The starting design was a helical minibinder of 78 residues, set against the bacterial endoribonuclease HigB.

Target sequence: MAAAGGAQSPVNIAIRIAFMYTIRMIKSFRHKGLERFFLTGSKAGITAAHAEKLQIRLTALHAATGPGDMNAAAWKLHPLTGQTPKKQDVEGHWSIWVTGNWRLTFFFEGTDAVLVDYQDYH

Starting binder sequence: SIIELIVATAKILAKQVEAYFEKKKKKGDEDPEDIEDSKKYLLSVLSKIINHPPEFIKKKGLNTVLSVLLFIYLILNQ

A model of the two together, with the target as the first chain:
């Protein structure tokens, strides 16, 4: 229990770092700035104004056991359809809304999220 | 036990999630639908930990459960 407010701030940072080095429950990211944000809290590679929304959505994704766990109405979960020019089938990839045209996308291998990306889909 | 500690921690965080997002709703600075749905989904995650901790631990691992609790704590205390 953290009895004194803020007393565990250096400890909370150390615990977060230790967990990040020993677990990577989101198994891979396509977006390096988002990966650094998730792993370290650094906003340098993302739009800082999106940080809280991204942290909430990434925490949910980290805990998710499948895409259905990401189905908040405001997040507008939907499957990606069609193919990329490189014949990458996006069937099985999922998208949620973050803000404006920005989308967080992911694929599930079993209970693990992989290939997490963050893009402006204008 | 570790499970009892996890459940007790999750219950404390659930009350704090409720309070945090009710405060954000009253400020009116942000999209109320997103605030409500974000609250609901964090509470849903905590509910899985509270009500089905052995099953959730089996699927995602103990370290995932602990880091989820840590991440929720950090969201609430930034």
């Amino acid at each position: 229990m953290a009895a004194a407010g803020g007393a565990q701030s250096p400890v909370n940072i150390a615990i977060r770092i230790a967990f990040m080095y020993t677990i990577r429950m989101i198994k891979s990211f396509r977006h390096k700035g988002l990966e650094r944000f998730f792993l370290t809290g650094s906003k340098a590679g993302i739009t800082a104004a999106h940080a809280e929304k991204l942290q909430i959505r990434l925490t949910a994704l980290h805990a998710a056991t499948g895409p259905g766990d990401m189905n908040a109405a405001a997040w507008k979960l939907h499957p990606l359809t069609g193919q990329t020019p490189k014949k990458q089938d996006v069937e099985g990839h999922w998208s949620i809304w973050v803000t404006g045209n920005w989308r967080l996308t992911f694929f599930f291998e079993g209970t693990d999220a992989v290939l997490v990306d963050y893009q402006d889909y204008h | 036990s570790i499970i009892e500690l996890i459940v007790a921690t999750a219950k404390i965080l659930a009350k704090q999630v409720e309070a945090y997002f009710e405060k954000k709703k009253k400020k009116g600075d942000e999209d109320p639908e997103d605030i409500e749905d974000s609250k609901k989904y964090l509470l849903s995650v905590l509910s899985k930990i509270i009500n089905h901790p052995p099953e959730f631990i089996k699927k995602k691992g103990l370290n995932t459960v602990l880091s989820v609790l840590l991440f929720i704590y950090l969201i609430l205390n930034q």

The binder leaned mainly on its second and fourth helices. In the second, Ser38 and Leu42 met the target's Ile56, Tyr41 lay against target Trp75, and Asp34 and Lys48 formed salt bridges with target Arg57 and Asp69. In the fourth, Phe71 nestled among the target's Met20, Phe38, Thr59 and His62. The binder's first helix reached target Glu52 through Tyr20 and Lys24.

All structures and binding effects described here were computed, and none was observed experimentally. Each trial mutated the incumbent, the best design up to that point, and was compared with it.

## Trial 1: S38F/F56L

With S38F/F56L, predicted binding deteriorated sharply relative to the starting design. The binder's Ser38 had touched target Ile56, and its Phe56, in the third helix, target Ala63. The variant had no reliable pose. A phenyl ring may have been too large for the serine's space, though the leucine could also have contributed.

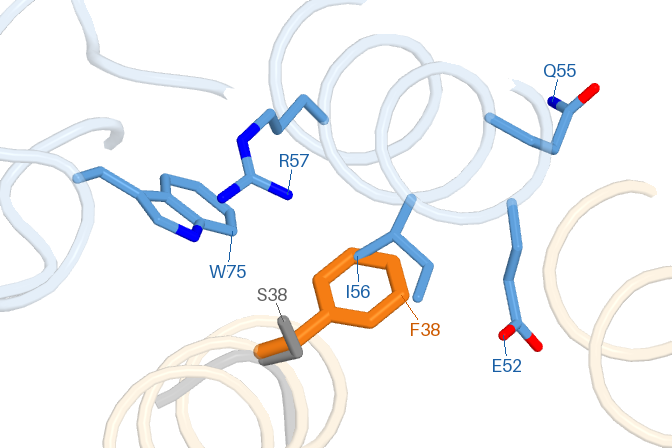
S38F, laid onto the earlier pose near target Ile56, Arg57 and Trp75, with the old side chain gray, the new one orange and target residues blue. In every panel, a dashed line is a polar contact in that particular model; a bond that most other predictions lack is treated as absent in the text.

## Trial 2: Y20L/S38R

When Y20L/S38R was applied, modelled binding went far down, and no dependable pose emerged. Leucine could not supply the hydrogen bond from binder Tyr20 to target Glu52. Arginine put a long, positive side chain at binder position 38, near the target's own Arg57, so crowding or repulsion was plausible.

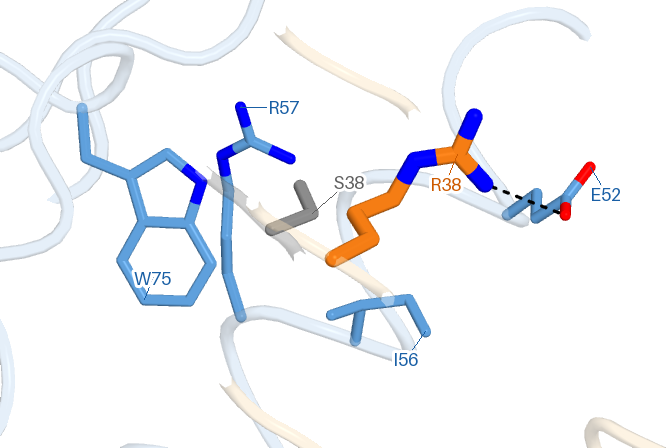
S38R beside target Glu52, Ile56, Arg57 and Trp75.

## Trial 3: N63E/F71H

Once N63E/F71H was in the sequence, predicted affinity was about the same. The binder's Asn63 had touched target Ile23, whereas glutamate found no lasting partner. Binder His71 still met target Phe38 and Thr59 but lost Met20 and His62. A smaller, more polar ring apparently filled enough of this site, and the incumbent stayed.

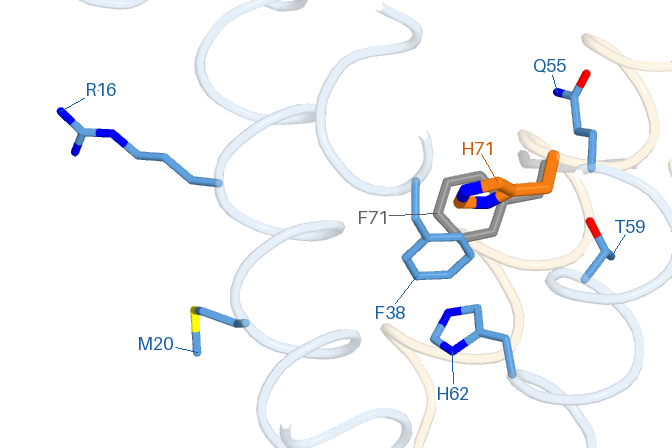
F71H among target Met20, Phe38, Thr59 and His62.

## Trial 4: K24W/E33L

For K24W/E33L, computed binding was much weaker than the incumbent's. The binder's Lys24 had formed a salt bridge with target Glu52, and its Glu33 had rested on target Ala74. Both charges gave way to hydrophobic groups, and the variant could not be placed with confidence. Losing the salt bridge was one possible cause.

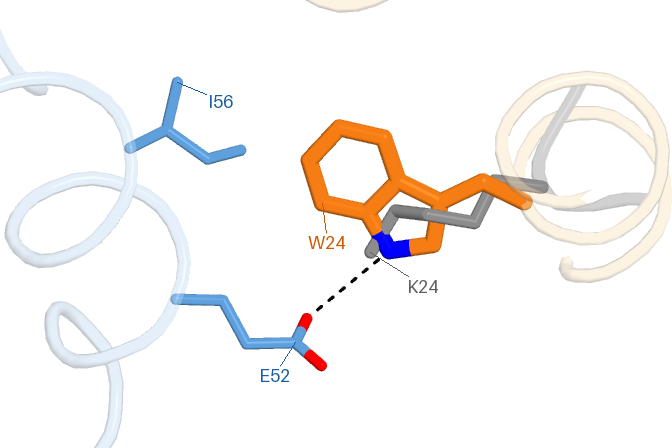
K24W near target Glu52 and Ile56.

## Trial 5: E33V/T64W

Applying E33V/T64W sent predicted binding down. Binder Val33 only grazed target Ala74, where glutamate had made fuller contact. The binder's Thr64 had lain against target Met25 and His62; tryptophan kept Met25, reached Ala63 and hydrogen-bonded to the His62 backbone. These added contacts did not explain the decline, which could have come from either mutation.

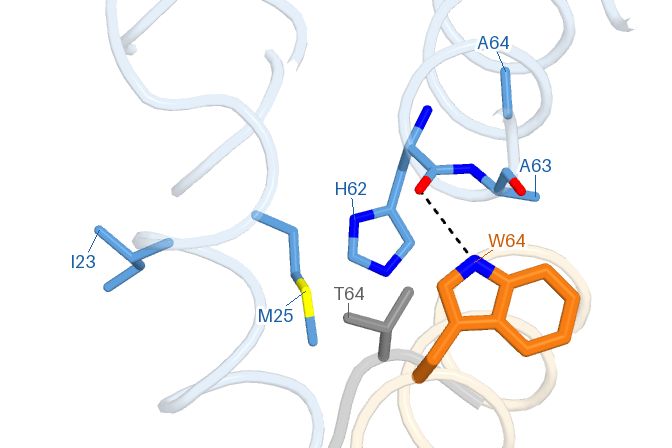
T64W beside target Met25, His62 and Ala63.

## Trial 6: V68A/F71M

With V68A/F71M in place, expected affinity was lower. The binder's Val68 had covered target Ala63, but alanine merely brushed His62. Binder Met71 retained target Phe38, Thr59 and His62 while losing Met20. Both mutations trimmed nonpolar surface from the fourth helix, probably loosening its fit.

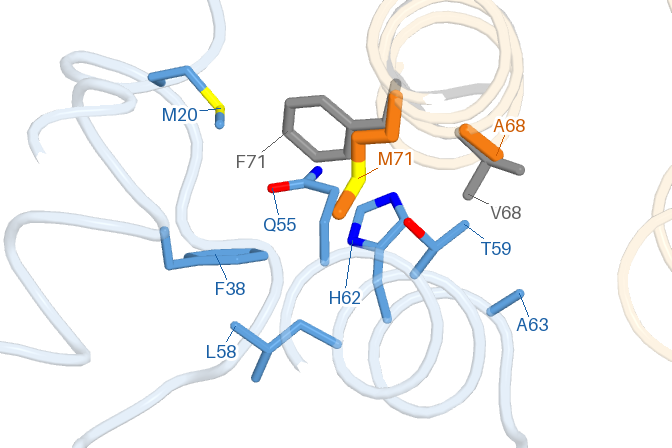
F71M and V68A near target Phe38, Thr59, His62 and Ala63.

## Trial 7: D34L/I75W

D34L/I75W made predicted binding deteriorate severely, leaving no trustworthy pose. Leucine could reproduce neither the salt bridge from binder Asp34 to target Arg57 nor its hydrogen bond to target Trp75. Tryptophan added considerable bulk where binder Ile75 had fitted against target Gln55 and Ile56. Either change might have been enough.

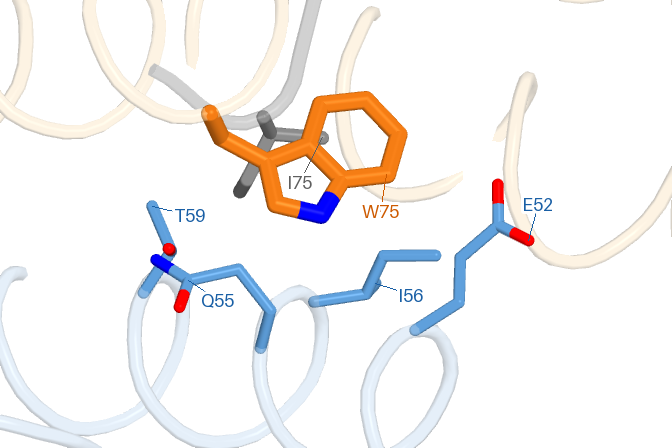
I75W near target Glu52, Gln55, Ile56 and Thr59.

## Trial 8: Y20F/D37S

When Y20F/D37S was applied, modelled binding went up. Lacking a hydroxyl, binder Phe20 gave up the hydrogen bond to target Glu52 and scarcely touched it. Binder Ser37 kept the aspartate's contact and backbone hydrogen bond with target Ala74, though not the bond to Ala73. Binder Asp34 also lost its bond to target Trp75.

Contacts alone did not account for the gain. One possibility was that neutral serine cost less to shield from water than a charged aspartate. Both mutations were carried forward in the new incumbent.

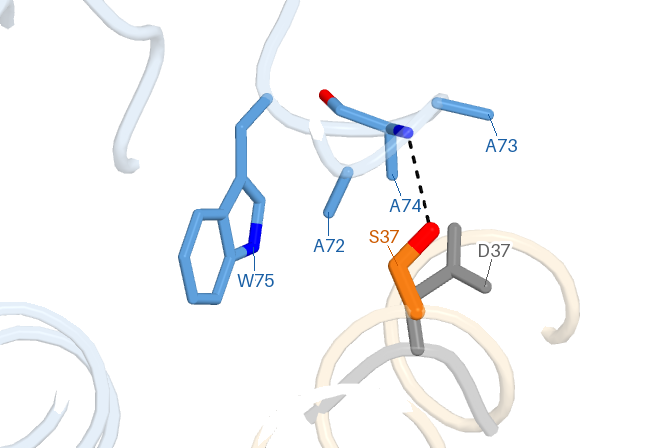
D37S beside target Ala72, Ala73, Ala74 and Trp75.

## Trial 9: K59M/S67A

Once K59M/S67A was introduced, predicted affinity was lower. Binder Met59 did not keep the lysine's contact with target Thr65. The binder's Ser67 had touched target Phe19 and hydrogen-bonded to His62, while alanine hardly reached either. Binder Asn63 and Phe71 also lost target Ile23 and Met20, respectively, suggesting that the fourth helix sat less snugly.

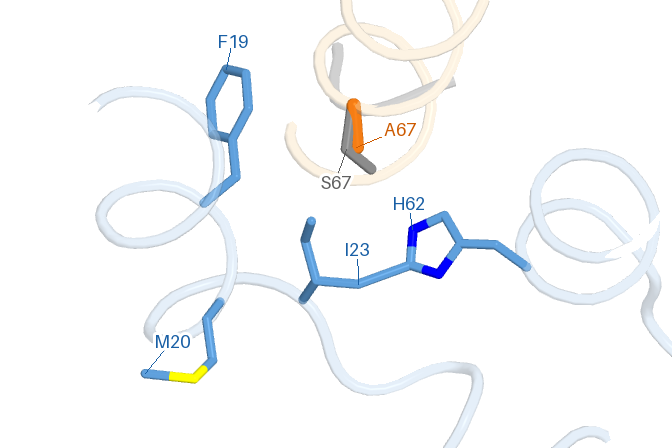
S67A near target Phe19, Ile23 and His62.

## Trial 10: S37D/Q78R

For S37D/Q78R, computed binding deteriorated relative to the incumbent. Restoring binder Asp37 recovered the backbone bond to target Ala73 and added contact with Ala72. At the binder's tip, Gln78 had only skimmed target Gly5; arginine hydrogen-bonded to target Gln55 but approached the similarly charged Lys43. The fourth helix also lost contacts with target Phe19 and Arg16. The extra hydrogen bonds apparently did not offset these costs.

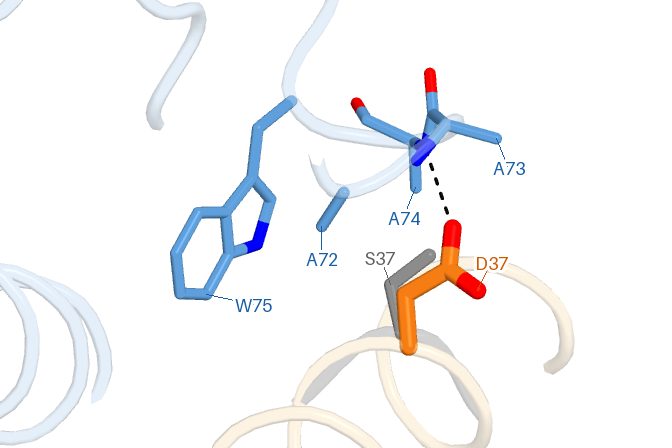
S37D alongside target Ala72, Ala73, Ala74 and Trp75.

## Trial 11: L66D/L76Y

Applying L66D/L76Y drove predicted binding far down, with no credible pose. The binder's Leu66 had rested on target Phe19, a nonpolar ring poorly suited to aspartate's charge. Binder Leu76 had no consistent target contact, so tyrosine there may have acted through the binder's own fold.

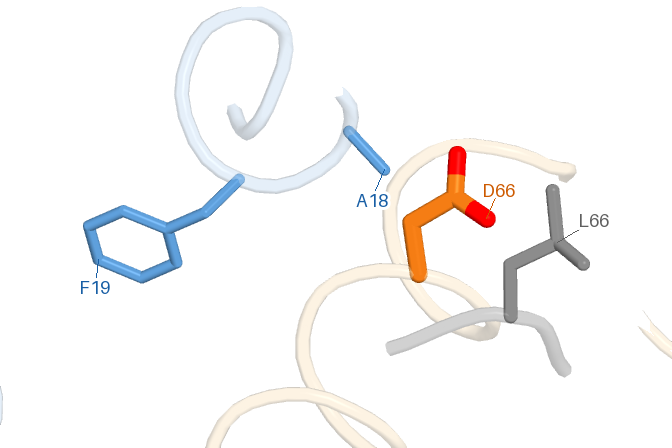
L66D near target Ala18 and Phe19.

## Trial 12: F56Y/F71M

With F56Y/F71M in the sequence, expected affinity was essentially unchanged, and the incumbent stood. Binder Tyr56 hydrogen-bonded to the backbone of target Ala63, which phenylalanine had simply touched. Binder Met71 again met target Phe38, Thr59 and His62, while binder Leu66 lost target Phe19. This made V68A the likelier source of the decline in trial 6, unless the tyrosine was masking a cost of methionine.

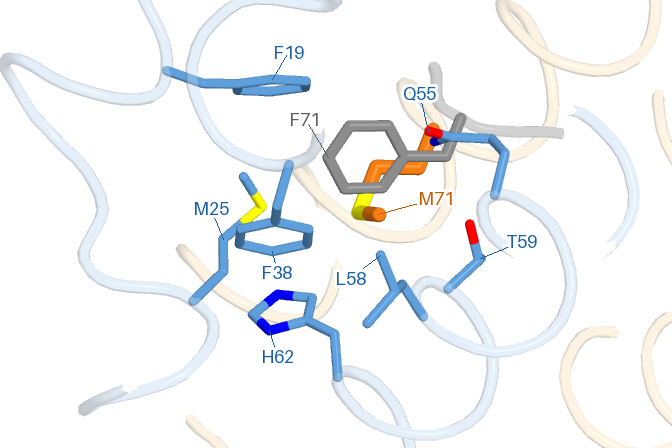
F71M among target Phe38, Thr59 and His62.

## Trial 13: S38I/F71V

S38I/F71V left modelled binding far below the incumbent's, and the pose became uncertain. Valine may have been too short to reach target Phe38 and Thr59 as the binder's Phe71 had. Isoleucine was also another enlargement of binder Ser38 to accompany a lost pose, hinting that room beside target Ile56 was limited.

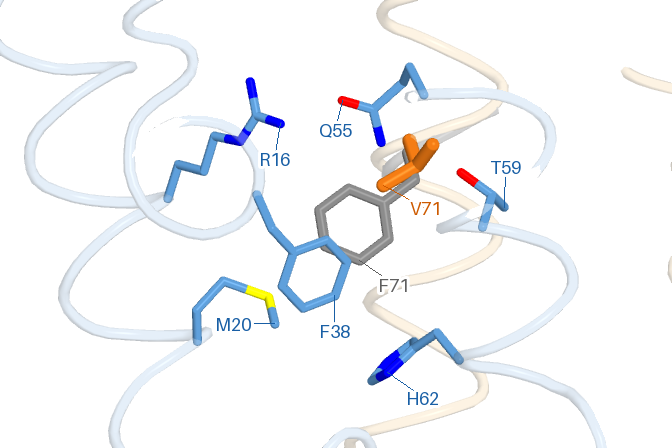
F71V, laid onto the earlier pose near target Met20, Phe38, Thr59 and His62.

## Trial 14: Y41M/V68I

When Y41M/V68I was applied, predicted binding went up substantially. The binder's Tyr41 had lain against target Ala60 and Trp75; methionine kept both and reached Met70 and Ala72 as well. Its flexible chain probably followed this nonpolar hollow better than a rigid ring. Binder Ile68 covered target Ala63 as valine had, with a little more bulk.

Binder Asp34 regained its bond to target Trp75, while binder Lys60 and Leu74 lost target Thr65 and Arg16, respectively. The pair shared the credit and was carried forward in the new incumbent.

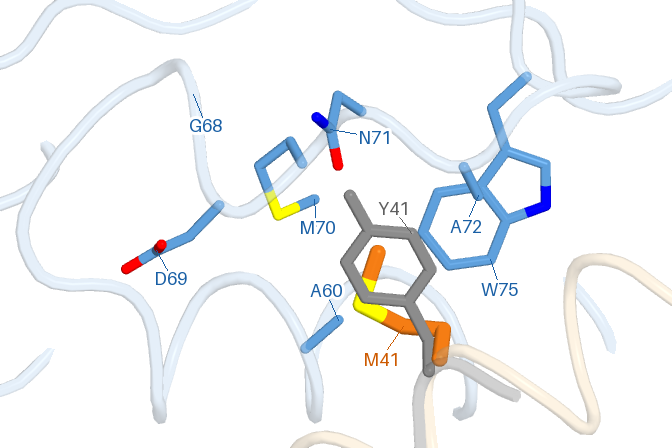
Y41M among target Ala60, Met70, Ala72 and Trp75.

## Trial 15: D34E/L70F

Once D34E/L70F was present, computed affinity stayed about level. Binder Glu34 preserved the salt bridge with target Arg57 and touched Lys53, but dropped the bond to Trp75. Binder Phe70 reached target Ile15 and Phe19, where leucine had by then no stable contact, and binder Ser37 lost target Ala72. Gains and losses may have cancelled, and neither mutation was kept.

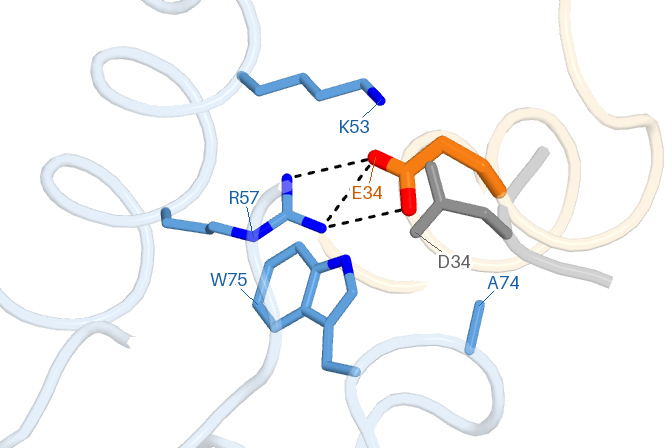
D34E near target Lys53, Arg57 and Trp75.

## Trial 16: F20Y/M41Y

For F20Y/M41Y, which restored both tyrosines, predicted binding deteriorated greatly. Binder Tyr20 recovered its hydrogen bond to target Glu52. Binder Tyr41 bonded to the backbone of target Ala60 but gave up Met70 and Ala72. Binder Glu33 gained a salt bridge with target Lys76, yet binder Asp34, Ser37 and Leu42 lost their links to target Trp75, Ala72 and Ile56, respectively. New polar contacts seemed a poor exchange for close packing along the second helix.

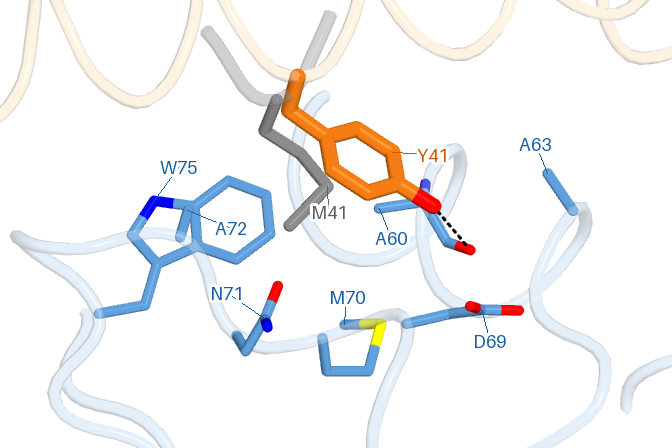
M41Y among target Ala60, Met70, Ala72 and Trp75.

## Trial 17: M41H/L42V

Applying M41H/L42V brought modelled binding down. Binder His41 kept target Ala72 and Trp75 and bonded to the Asp69 backbone, but lost Ala60 and Met70. The shorter binder Val42 only just reached target Ile56. Binder Ser38 also left that isoleucine and replaced Asp34 in bonding to target Trp75. Binder Ser37 lost its bond to target Ala73, and binder Ile75 gained target Thr59. Thinner nonpolar packing was again a plausible cause.

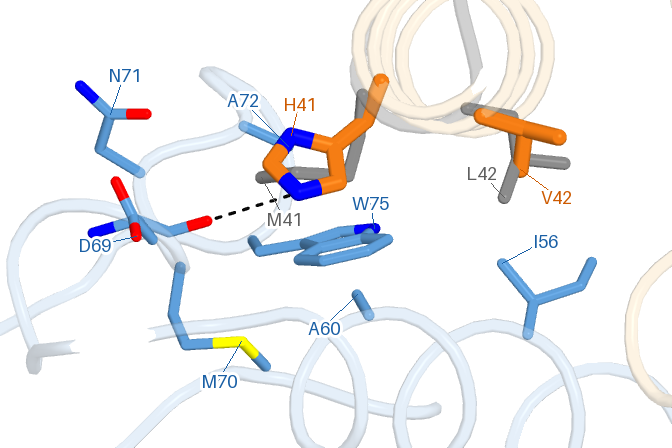
M41H and L42V near target Ile56, Ala60, Met70, Ala72 and Trp75.

## The final design and what the target favored

The best design came from trial 14 and carried Y20F/D37S/Y41M/V68I. It was predicted to bind far better than the start, with a confidently modelled interface.

Final binder sequence: SIIELIVATAKILAKQVEAFFEKKKKKGDEDPEDIESSKKMLLSVLSKIINHPPEFIKKKGLNTVLSILLFIYLILNQ

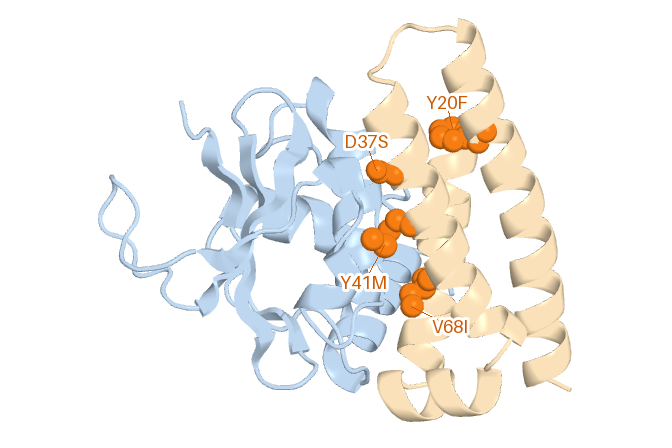
The final complex, with the target pale blue, the binder pale orange and the side chains that differ from the start as orange spheres.

Because mutations came in pairs, preferences at single positions remained inferences. The predictions favored nonpolar packing at the center: flexible methionine at binder position 41 against target Ala60, Met70, Ala72 and Trp75, leucine at 42 against target Ile56, and isoleucine at 68 over target Ala63. Binder position 71, facing target Phe38 and Thr59, appeared to accept phenylalanine, histidine or methionine. Small serines suited binder positions 37, 38 and 67, and phenylalanine served at 20 without a hydrogen bond.

Around that core, the favored designs kept an acid at binder position 34 for target Arg57, and lysines at 24 and 48 for target Glu52 and Asp69, although 48 was never varied. The predictions argued against enlarging binder position 38 or 75, shortening 42 or 68, placing valine at 71, and setting a charge against target Phe19. Above all, they favored preserving close nonpolar fit over trading it for additional hydrogen bonds.